The target is a bacterial molybdenum-binding protein: MKHGARNDIPAEVIEIKRGGVMAQVTVRLKGTDYRMSSVMTLDSLSELELKEGSEVHVLAKAVNVLLVKP

The starting antibody Fv, numbered sequentially along each chain (H: for heavy, L: for light, no prefix for the target): VH: EVQLVQSGAEVKKPGASVKVSCKASGYTFTIDVYHWVRQAPGQGLEWIGGISSSMGLAIYRRKFQGRVTMTADTSTSTVYMELSSLRSEDTAVYYCARWEGYALQYWGQGTLVTVSS VL: DVQVTQSPSSLSASVGDRVTITCRSSQSVDDDNPYSSISWYLHKPGKAPQLLIYEISNRASGVPDRFSGSGSGTDFTLTISSLQPEDFATYYCMQDGSETLTFGQGTKVEIK

All structures and binding outcomes here are computed predictions, and none comes from measurement.

## Trial 1

H:Trp99 hydrogen-bonds to the Arg18 backbone and lies against Arg18, Gly19 and Gly20, while L:Glu55 forms a salt bridge with Arg18. Tighter or looser binding after changing H:tryptophan 99 to glutamine and L:glutamate 55 to tyrosine?

Result: Far looser, by prediction, so the starting antibody remains the working design. No reliable bound arrangement emerges, perhaps because two holds on Arg18 are disturbed at once.

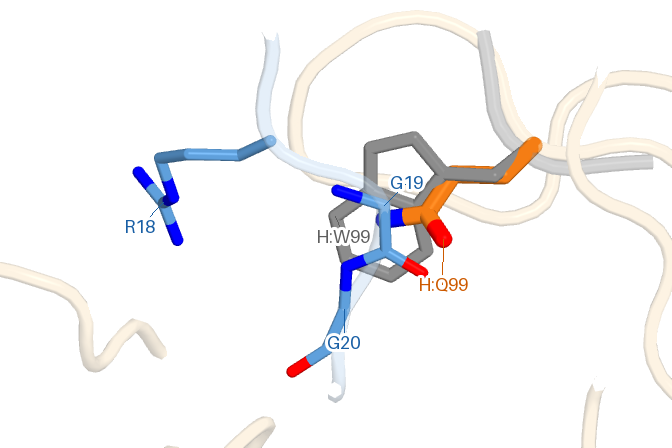
H:tryptophan 99 (gray) to glutamine (orange), overlaid on the earlier pose, with target Arg18, Gly19 and Gly20 in blue. These views use one predicted model apiece and draw its polar contacts as dashes; some don't hold up in repeat predictions, and the text doesn't count them.

## Trial 2

L:Glu99 sits near the similarly charged Asp43, and H:Trp99 covers Arg18 through Gly20. Is binding gained or reduced on changing H:tryptophan 99 to threonine and L:glutamate 99 to isoleucine?

Result: Predicted binding is greatly reduced, and the antibody cannot be placed with confidence. Any relief of charge repulsion seems outweighed by losing the large ring.

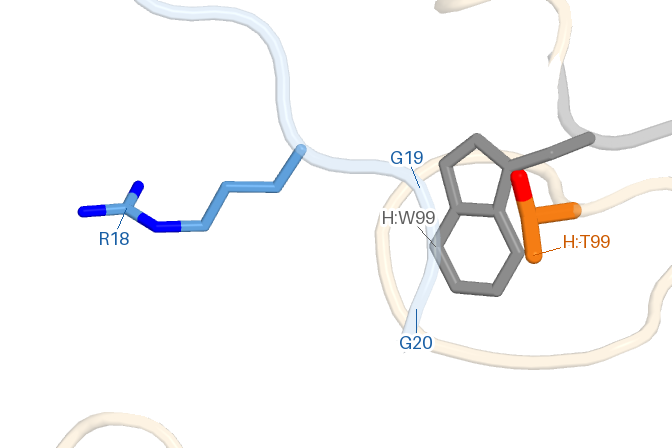
H:tryptophan 99 to threonine, beside Arg18, Gly19 and Gly20.

## Trial 3

H:Val33 in CDR-H1 touches Gly19 and Met22, while L:Ser98 in CDR-L3 only grazes Gly20, Val21 and Leu42. Is changing H:valine 33 to phenylalanine and L:serine 98 to isoleucine worth pursuing?

Result: Yes, the variant is predicted to bind better and becomes the working design. H:Phe33 adds contacts with Ala23 and Gln24, and L:Ile98 rests against Leu42 and Asp43. Both larger, nonpolar side chains probably bury more surface, though their contributions cannot be separated.

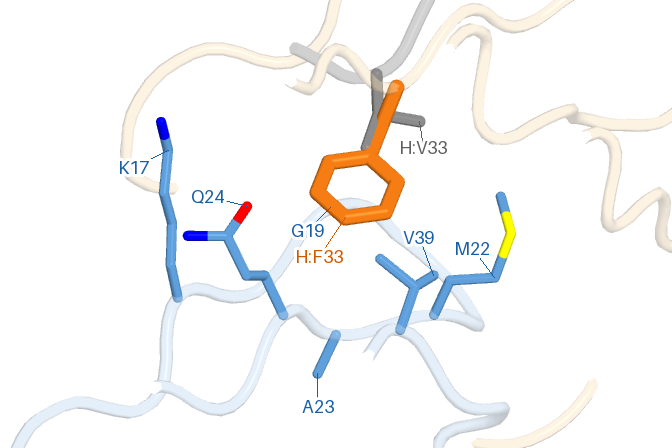
H:valine 33 to phenylalanine, with Gly19, Met22, Ala23 and Gln24.

## Trial 4

In CDR-L3, L:Asp96 makes a salt bridge with Arg18, and L:Glu99 remains near Asp43. What would you expect from changing L:aspartate 96 to threonine and L:glutamate 99 to threonine?

Result: Expect roughly unchanged binding; neither replacement is kept. L:Thr96 meets Gly20, which L:Leu101 leaves, and L:Thr99 skims Val21 and Asp43. Losing an attraction and a repulsion may cancel out, or neither may matter much.

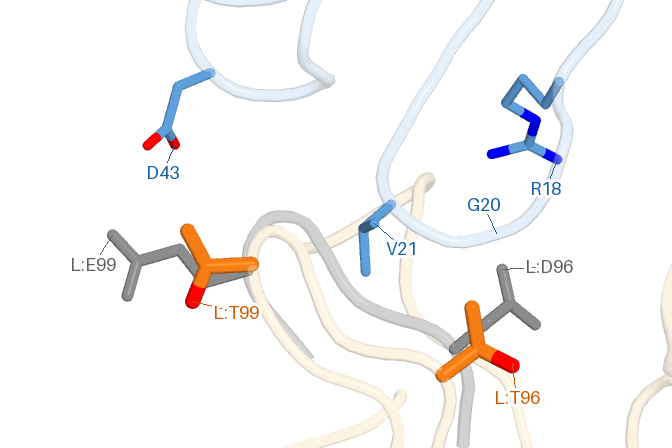
L:aspartate 96 to threonine and L:glutamate 99 to threonine, with Arg18, Gly20, Val21 and Asp43.

## Trial 5

H:Phe33 contacts Gly19, Met22, Ala23 and Gln24, and H:Ser52 in CDR-H2 touches Val39. Tighter or looser binding after changing H:phenylalanine 33 to tyrosine and H:serine 52 to valine?

Result: Looser in the prediction, so the working design stands. H:Tyr33 hydrogen-bonds to the backbones of Lys17 and Gln24 and touches Arg18, Gly19 and Met22, while H:Val52 meets Met22 and Val39. These contacts look favorable and do not explain the decline.

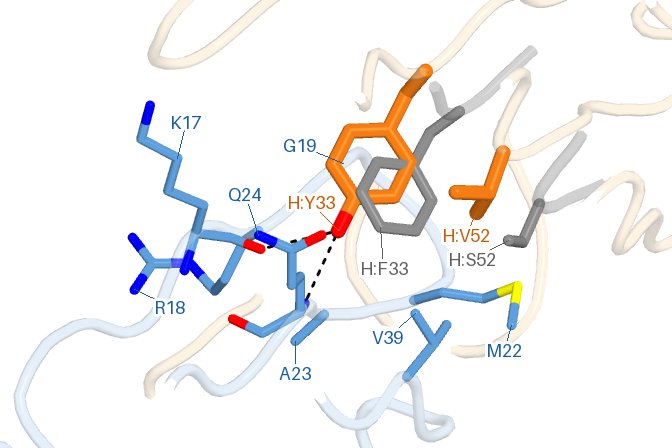
H:phenylalanine 33 to tyrosine and H:serine 52 to valine, near Lys17, Met22, Gln24 and Val39.

## Trial 6

H:Trp99 bonds to the Arg18 backbone and covers Gly19 and Gly20, whereas L:Gly97 hardly reaches Val21 and Leu42. Is binding gained or reduced on changing H:tryptophan 99 to proline and L:glycine 97 to aspartate?

Result: Computed binding is sharply reduced, with no dependable complex. Proline cannot donate a hydrogen bond, offers little surface and may also distort CDR-H3.

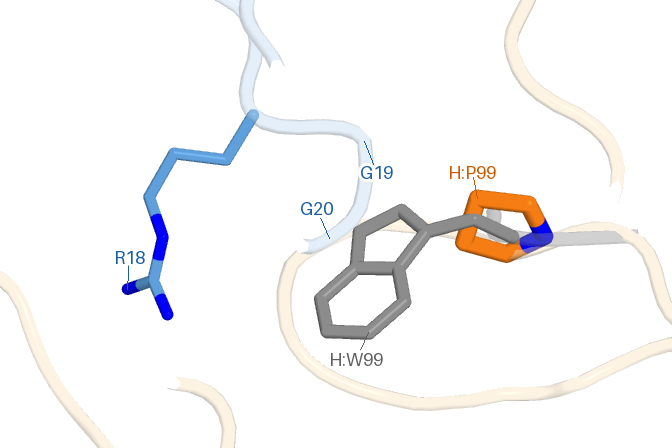
H:tryptophan 99 to proline, overlaid on the earlier pose beside Arg18, Gly19 and Gly20.

## Trial 7

The H:Phe33 ring lies against Gly19 and the stretch from Met22 to Gln24. Is changing H:phenylalanine 33 to arginine worth pursuing?

Result: No, it is predicted to bind far worse, and its position on the target is uncertain. This lone replacement shows how sensitive the site is. A flexible, charged side chain probably suits this patch of backbone and nonpolar atoms poorly.

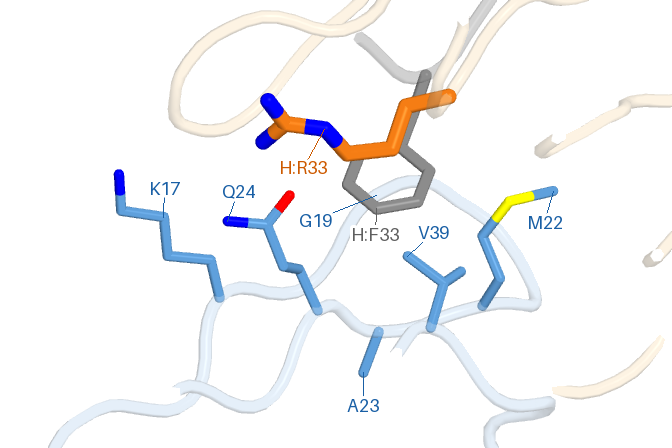
H:phenylalanine 33 to arginine, with Gly19, Met22, Ala23 and Gln24.

## Trial 8

H:Leu57 in CDR-H2 rests on Met22, Val39 and Met40. What would you expect from changing H:leucine 57 to isoleucine?

Result: Expect about the same binding, and leucine stays. H:Ile57 keeps only Val39, while H:Ser52 gains a hydrogen bond to Gln24. That bond may offset the lost packing, or the site may simply tolerate similar hydrophobic residues.

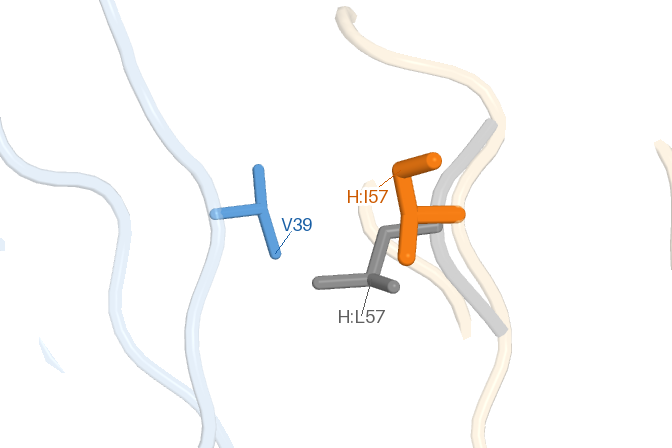
H:leucine 57 to isoleucine beside Val39, with the earlier binder overlaid on the new pose.

## Trial 9

L:Tyr35 in CDR-L1 touches Arg18, Leu42 and Leu45, and its backbone hydrogen-bonds to Arg18. H:Trp99 holds the Arg18 backbone, Gly19 and Gly20. Tighter or looser binding after changing H:tryptophan 99 to leucine and L:tyrosine 35 to leucine?

Result: Looser, as modelled, so both aromatics stay. H:Leu99 touches only Gly19 and L:Leu35 only Arg18. H:Tyr102 now meets Arg18, and L:Leu101 loses Val21. Less coverage and the missing hydrogen bonds are likely causes, with neither replacement singled out.

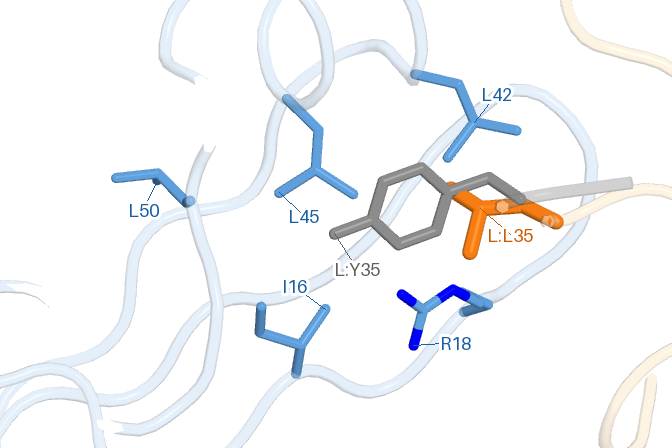
L:tyrosine 35 to leucine, near Arg18, Leu42 and Leu45.

## Trial 10

H:Ile31 in CDR-H1 leans on Gln24, and L:Gly97 only brushes Val21 and Leu42. Is binding gained or reduced on changing H:isoleucine 31 to aspartate and L:glycine 97 to aspartate?

Result: Gained, by prediction, and both replacements enter the working design. H:Asp31 keeps Gln24 and adds a hydrogen bond from its backbone to Lys17. L:Asp97 remains peripheral, L:Glu99 is no longer close to Asp43, and L:Leu101 loses Gly20 and Val21. The new bond and eased repulsion may both help. Since L:Asp97 is tolerated here, proline looks the likelier problem in trial 6.

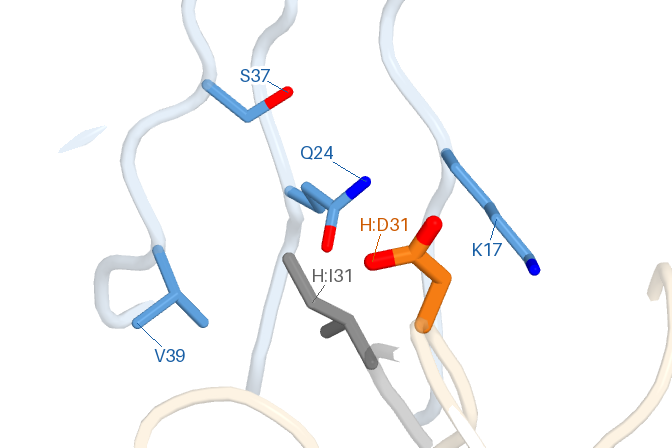
H:isoleucine 31 to aspartate, near Lys17 and Gln24.

## Trial 11

H:His35 in CDR-H1 hydrogen-bonds to the Gly19 backbone and touches Gly20, while L:Ile98 contacts Leu42 and Asp43. Is changing H:histidine 35 to leucine and L:isoleucine 98 to serine worth pursuing?

Result: No, predicted binding is far worse, leaving no trustworthy structure to inspect. Leucine's side chain cannot supply the hydrogen bond, and serine offers the target helix less surface. Both losses could contribute.

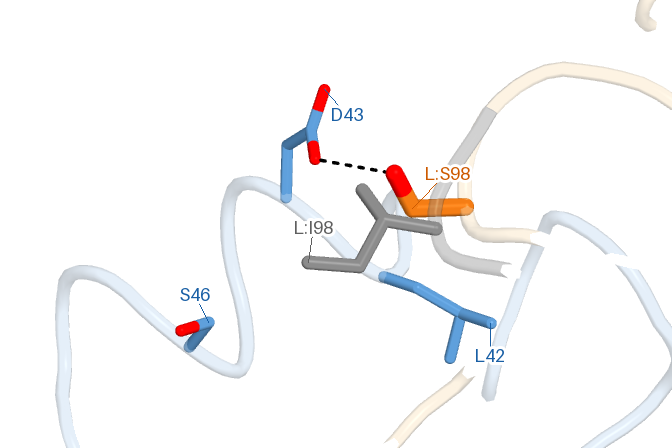
L:isoleucine 98 to serine, with Leu42, Asp43 and Ser46.

## Trial 12

H:Phe33 now contacts Arg18, Gly19, Met22, Ala23, Gln24 and Val39, while L:Ser36 in CDR-L1 just grazes Arg18. What would you expect from changing H:phenylalanine 33 to aspartate and L:serine 36 to threonine?

Result: Expect much weaker binding, most likely. No convincing fit is found. As with arginine, trading the ring for a charge is the probable cause, although the milder light-chain replacement is not tested alone.

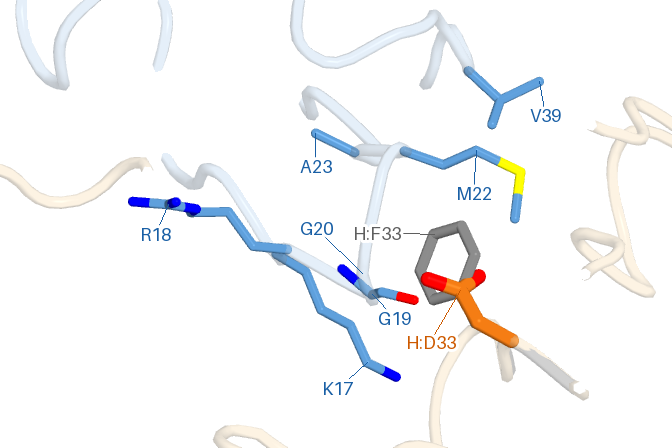
H:phenylalanine 33 to aspartate, overlaid on the earlier pose near Arg18, Gly19, Met22 and Ala23.

## Trial 13

H:Leu57 sits against Met22, Val39 and Met40, and H:Trp99 engages the Arg18 backbone, Gly19 and Gly20. Tighter or looser binding after changing H:leucine 57 to tryptophan and H:tryptophan 99 to threonine?

Result: Far looser, as computed, and the binding mode is unresolved. Trial 2 shares H:Thr99 and fares similarly, which points to the loss of H:Trp99, though crowding by H:Trp57 is also possible.

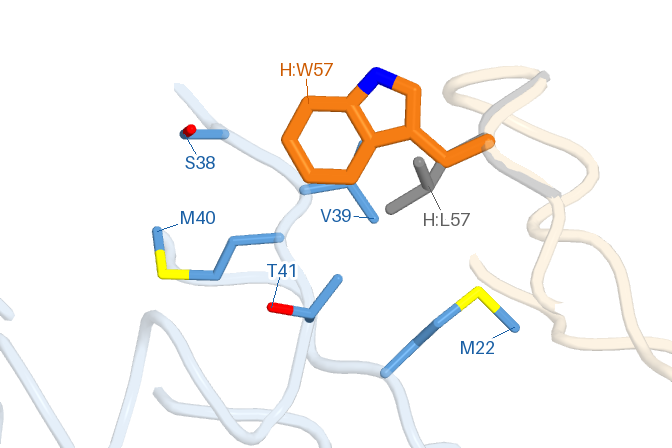
H:leucine 57 to tryptophan, overlaid on the earlier pose near Met22, Val39 and Met40.

## Trial 14

H:Leu57 still spans Met22, Val39 and Met40, and L:Ser36 has only marginal contact with Arg18. Is binding gained or reduced on changing H:leucine 57 to methionine and L:serine 36 to aspartate?

Result: Neither; predicted binding is essentially unchanged, and the working design stands. H:Met57 keeps Val39 and Met40, while L:Asp36 makes no consistent contact. Val39 trades H:Phe33 for H:Ser52, and L:Leu101 regains Val21. Methionine seems an adequate hydrophobic substitute.

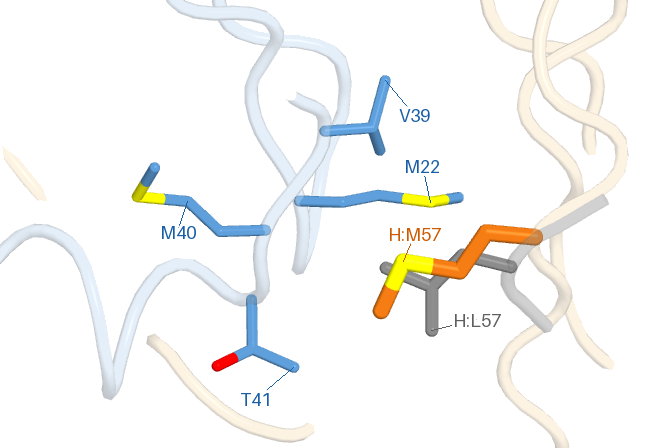
H:leucine 57 to methionine, with Met22, Val39, Met40 and Thr41.

## Trial 15

In the working design, H:Ser52 scarcely reaches Met22 and Val39. Is changing H:serine 52 to histidine worth pursuing?

Result: Yes, it is predicted to bind better and is carried forward. H:His52 hydrogen-bonds to Gln24 and rests on Val39, which H:Phe33 no longer touches. The gain belongs to this single replacement, probably because the polar ring both fills space and reaches a bonding partner.

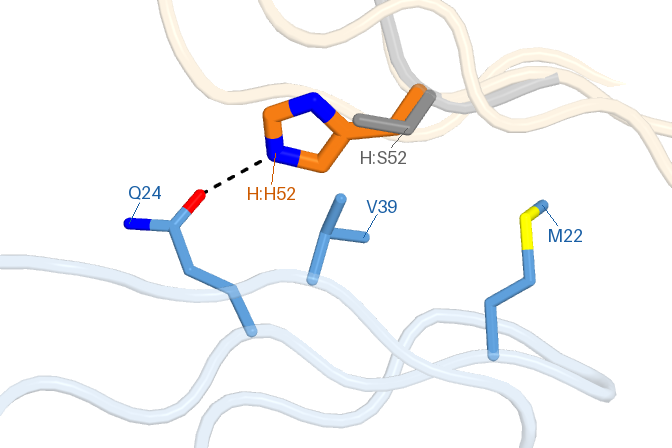
H:serine 52 to histidine, with Met22, Gln24 and Val39.

## Trial 16

H:Asp31 touches Gln24 and bonds through its backbone to Lys17, while H:Ile51 in CDR-H2 only skims Met22. What would you expect from changing H:aspartate 31 to glutamate and H:isoleucine 51 to methionine?

Result: Expect little change in binding; neither replacement is kept. H:Glu31 retains both contacts and adds a hydrogen bond to Gln24, H:Met51 stays marginal, and H:Phe33 loses a contact with Lys17. The extra bond may be offset by the cost of ordering a longer side chain.

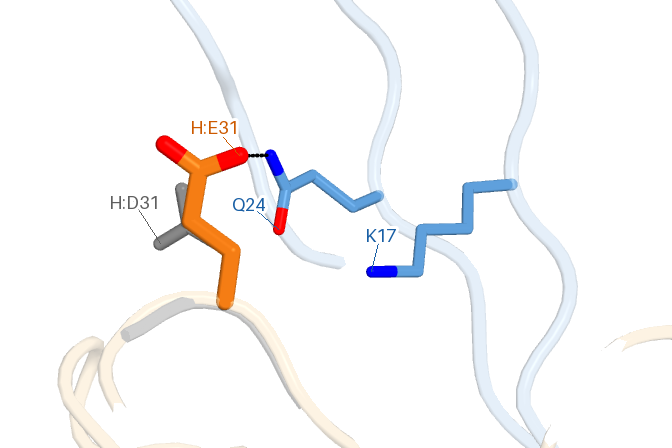
H:aspartate 31 to glutamate, beside Lys17 and Gln24.

## Which design ranks highest?

The design from trial 15 has far better predicted binding than the start, with moderate confidence in its modelled interface. It carries the replacements that give H:Asp31, H:Phe33, H:His52, L:Asp97 and L:Ile98.

Its sequence: VH: EVQLVQSGAEVKKPGASVKVSCKASGYTFTDDFYHWVRQAPGQGLEWIGGIHSSMGLAIYRRKFQGRVTMTADTSTSTVYMELSSLRSEDTAVYYCARWEGYALQYWGQGTLVTVSS VL: DVQVTQSPSSLSASVGDRVTITCRSSQSVDDDNPYSSISWYLHKPGKAPQLLIYEISNRASGVPDRFSGSGSGTDFTLTISSLQPEDFATYYCMQDDIETLTFGQGTKVEIK

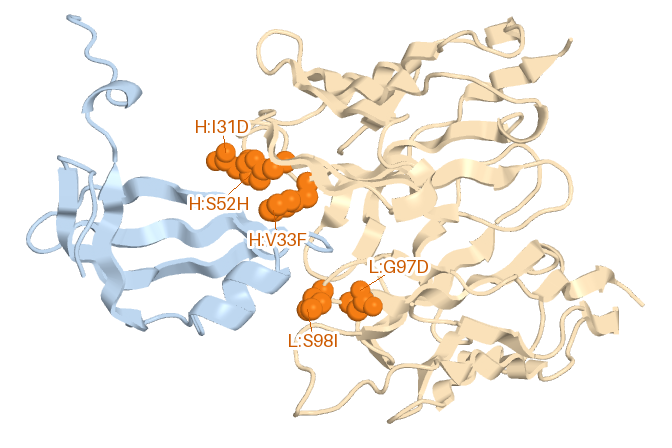
The final complex, with the target pale blue, the binder pale orange and side chains that differ from the start as orange spheres.

## What does this target want from a binder?

The predictions favor rings against the stretch from Lys17 to Gln24, where Gly19 and Gly20 leave the backbone accessible. H:Phe33 supplies a broad nonpolar face, while H:Trp99 and H:His35 hydrogen-bond to that backbone. L:Tyr35 covers Arg18 and the nearby helix.

Around this core, they favor histidine at H:52 to reach Gln24 and Val39, and a medium-sized hydrophobic residue at H:57, where leucine, isoleucine and methionine fare alike. An acidic residue at H:31 near Lys17 and isoleucine at L:98 against Leu42 also appear suitable, though each arrives with a second replacement.

They disfavor a charge of either sign at H:33, and every variant lacking H:Trp99, H:His35 or L:Tyr35 ranks lower, always in paired replacements. Extra hydrogen bonds alone are a poor guide, since variants that gain them are predicted to bind better, the same or worse.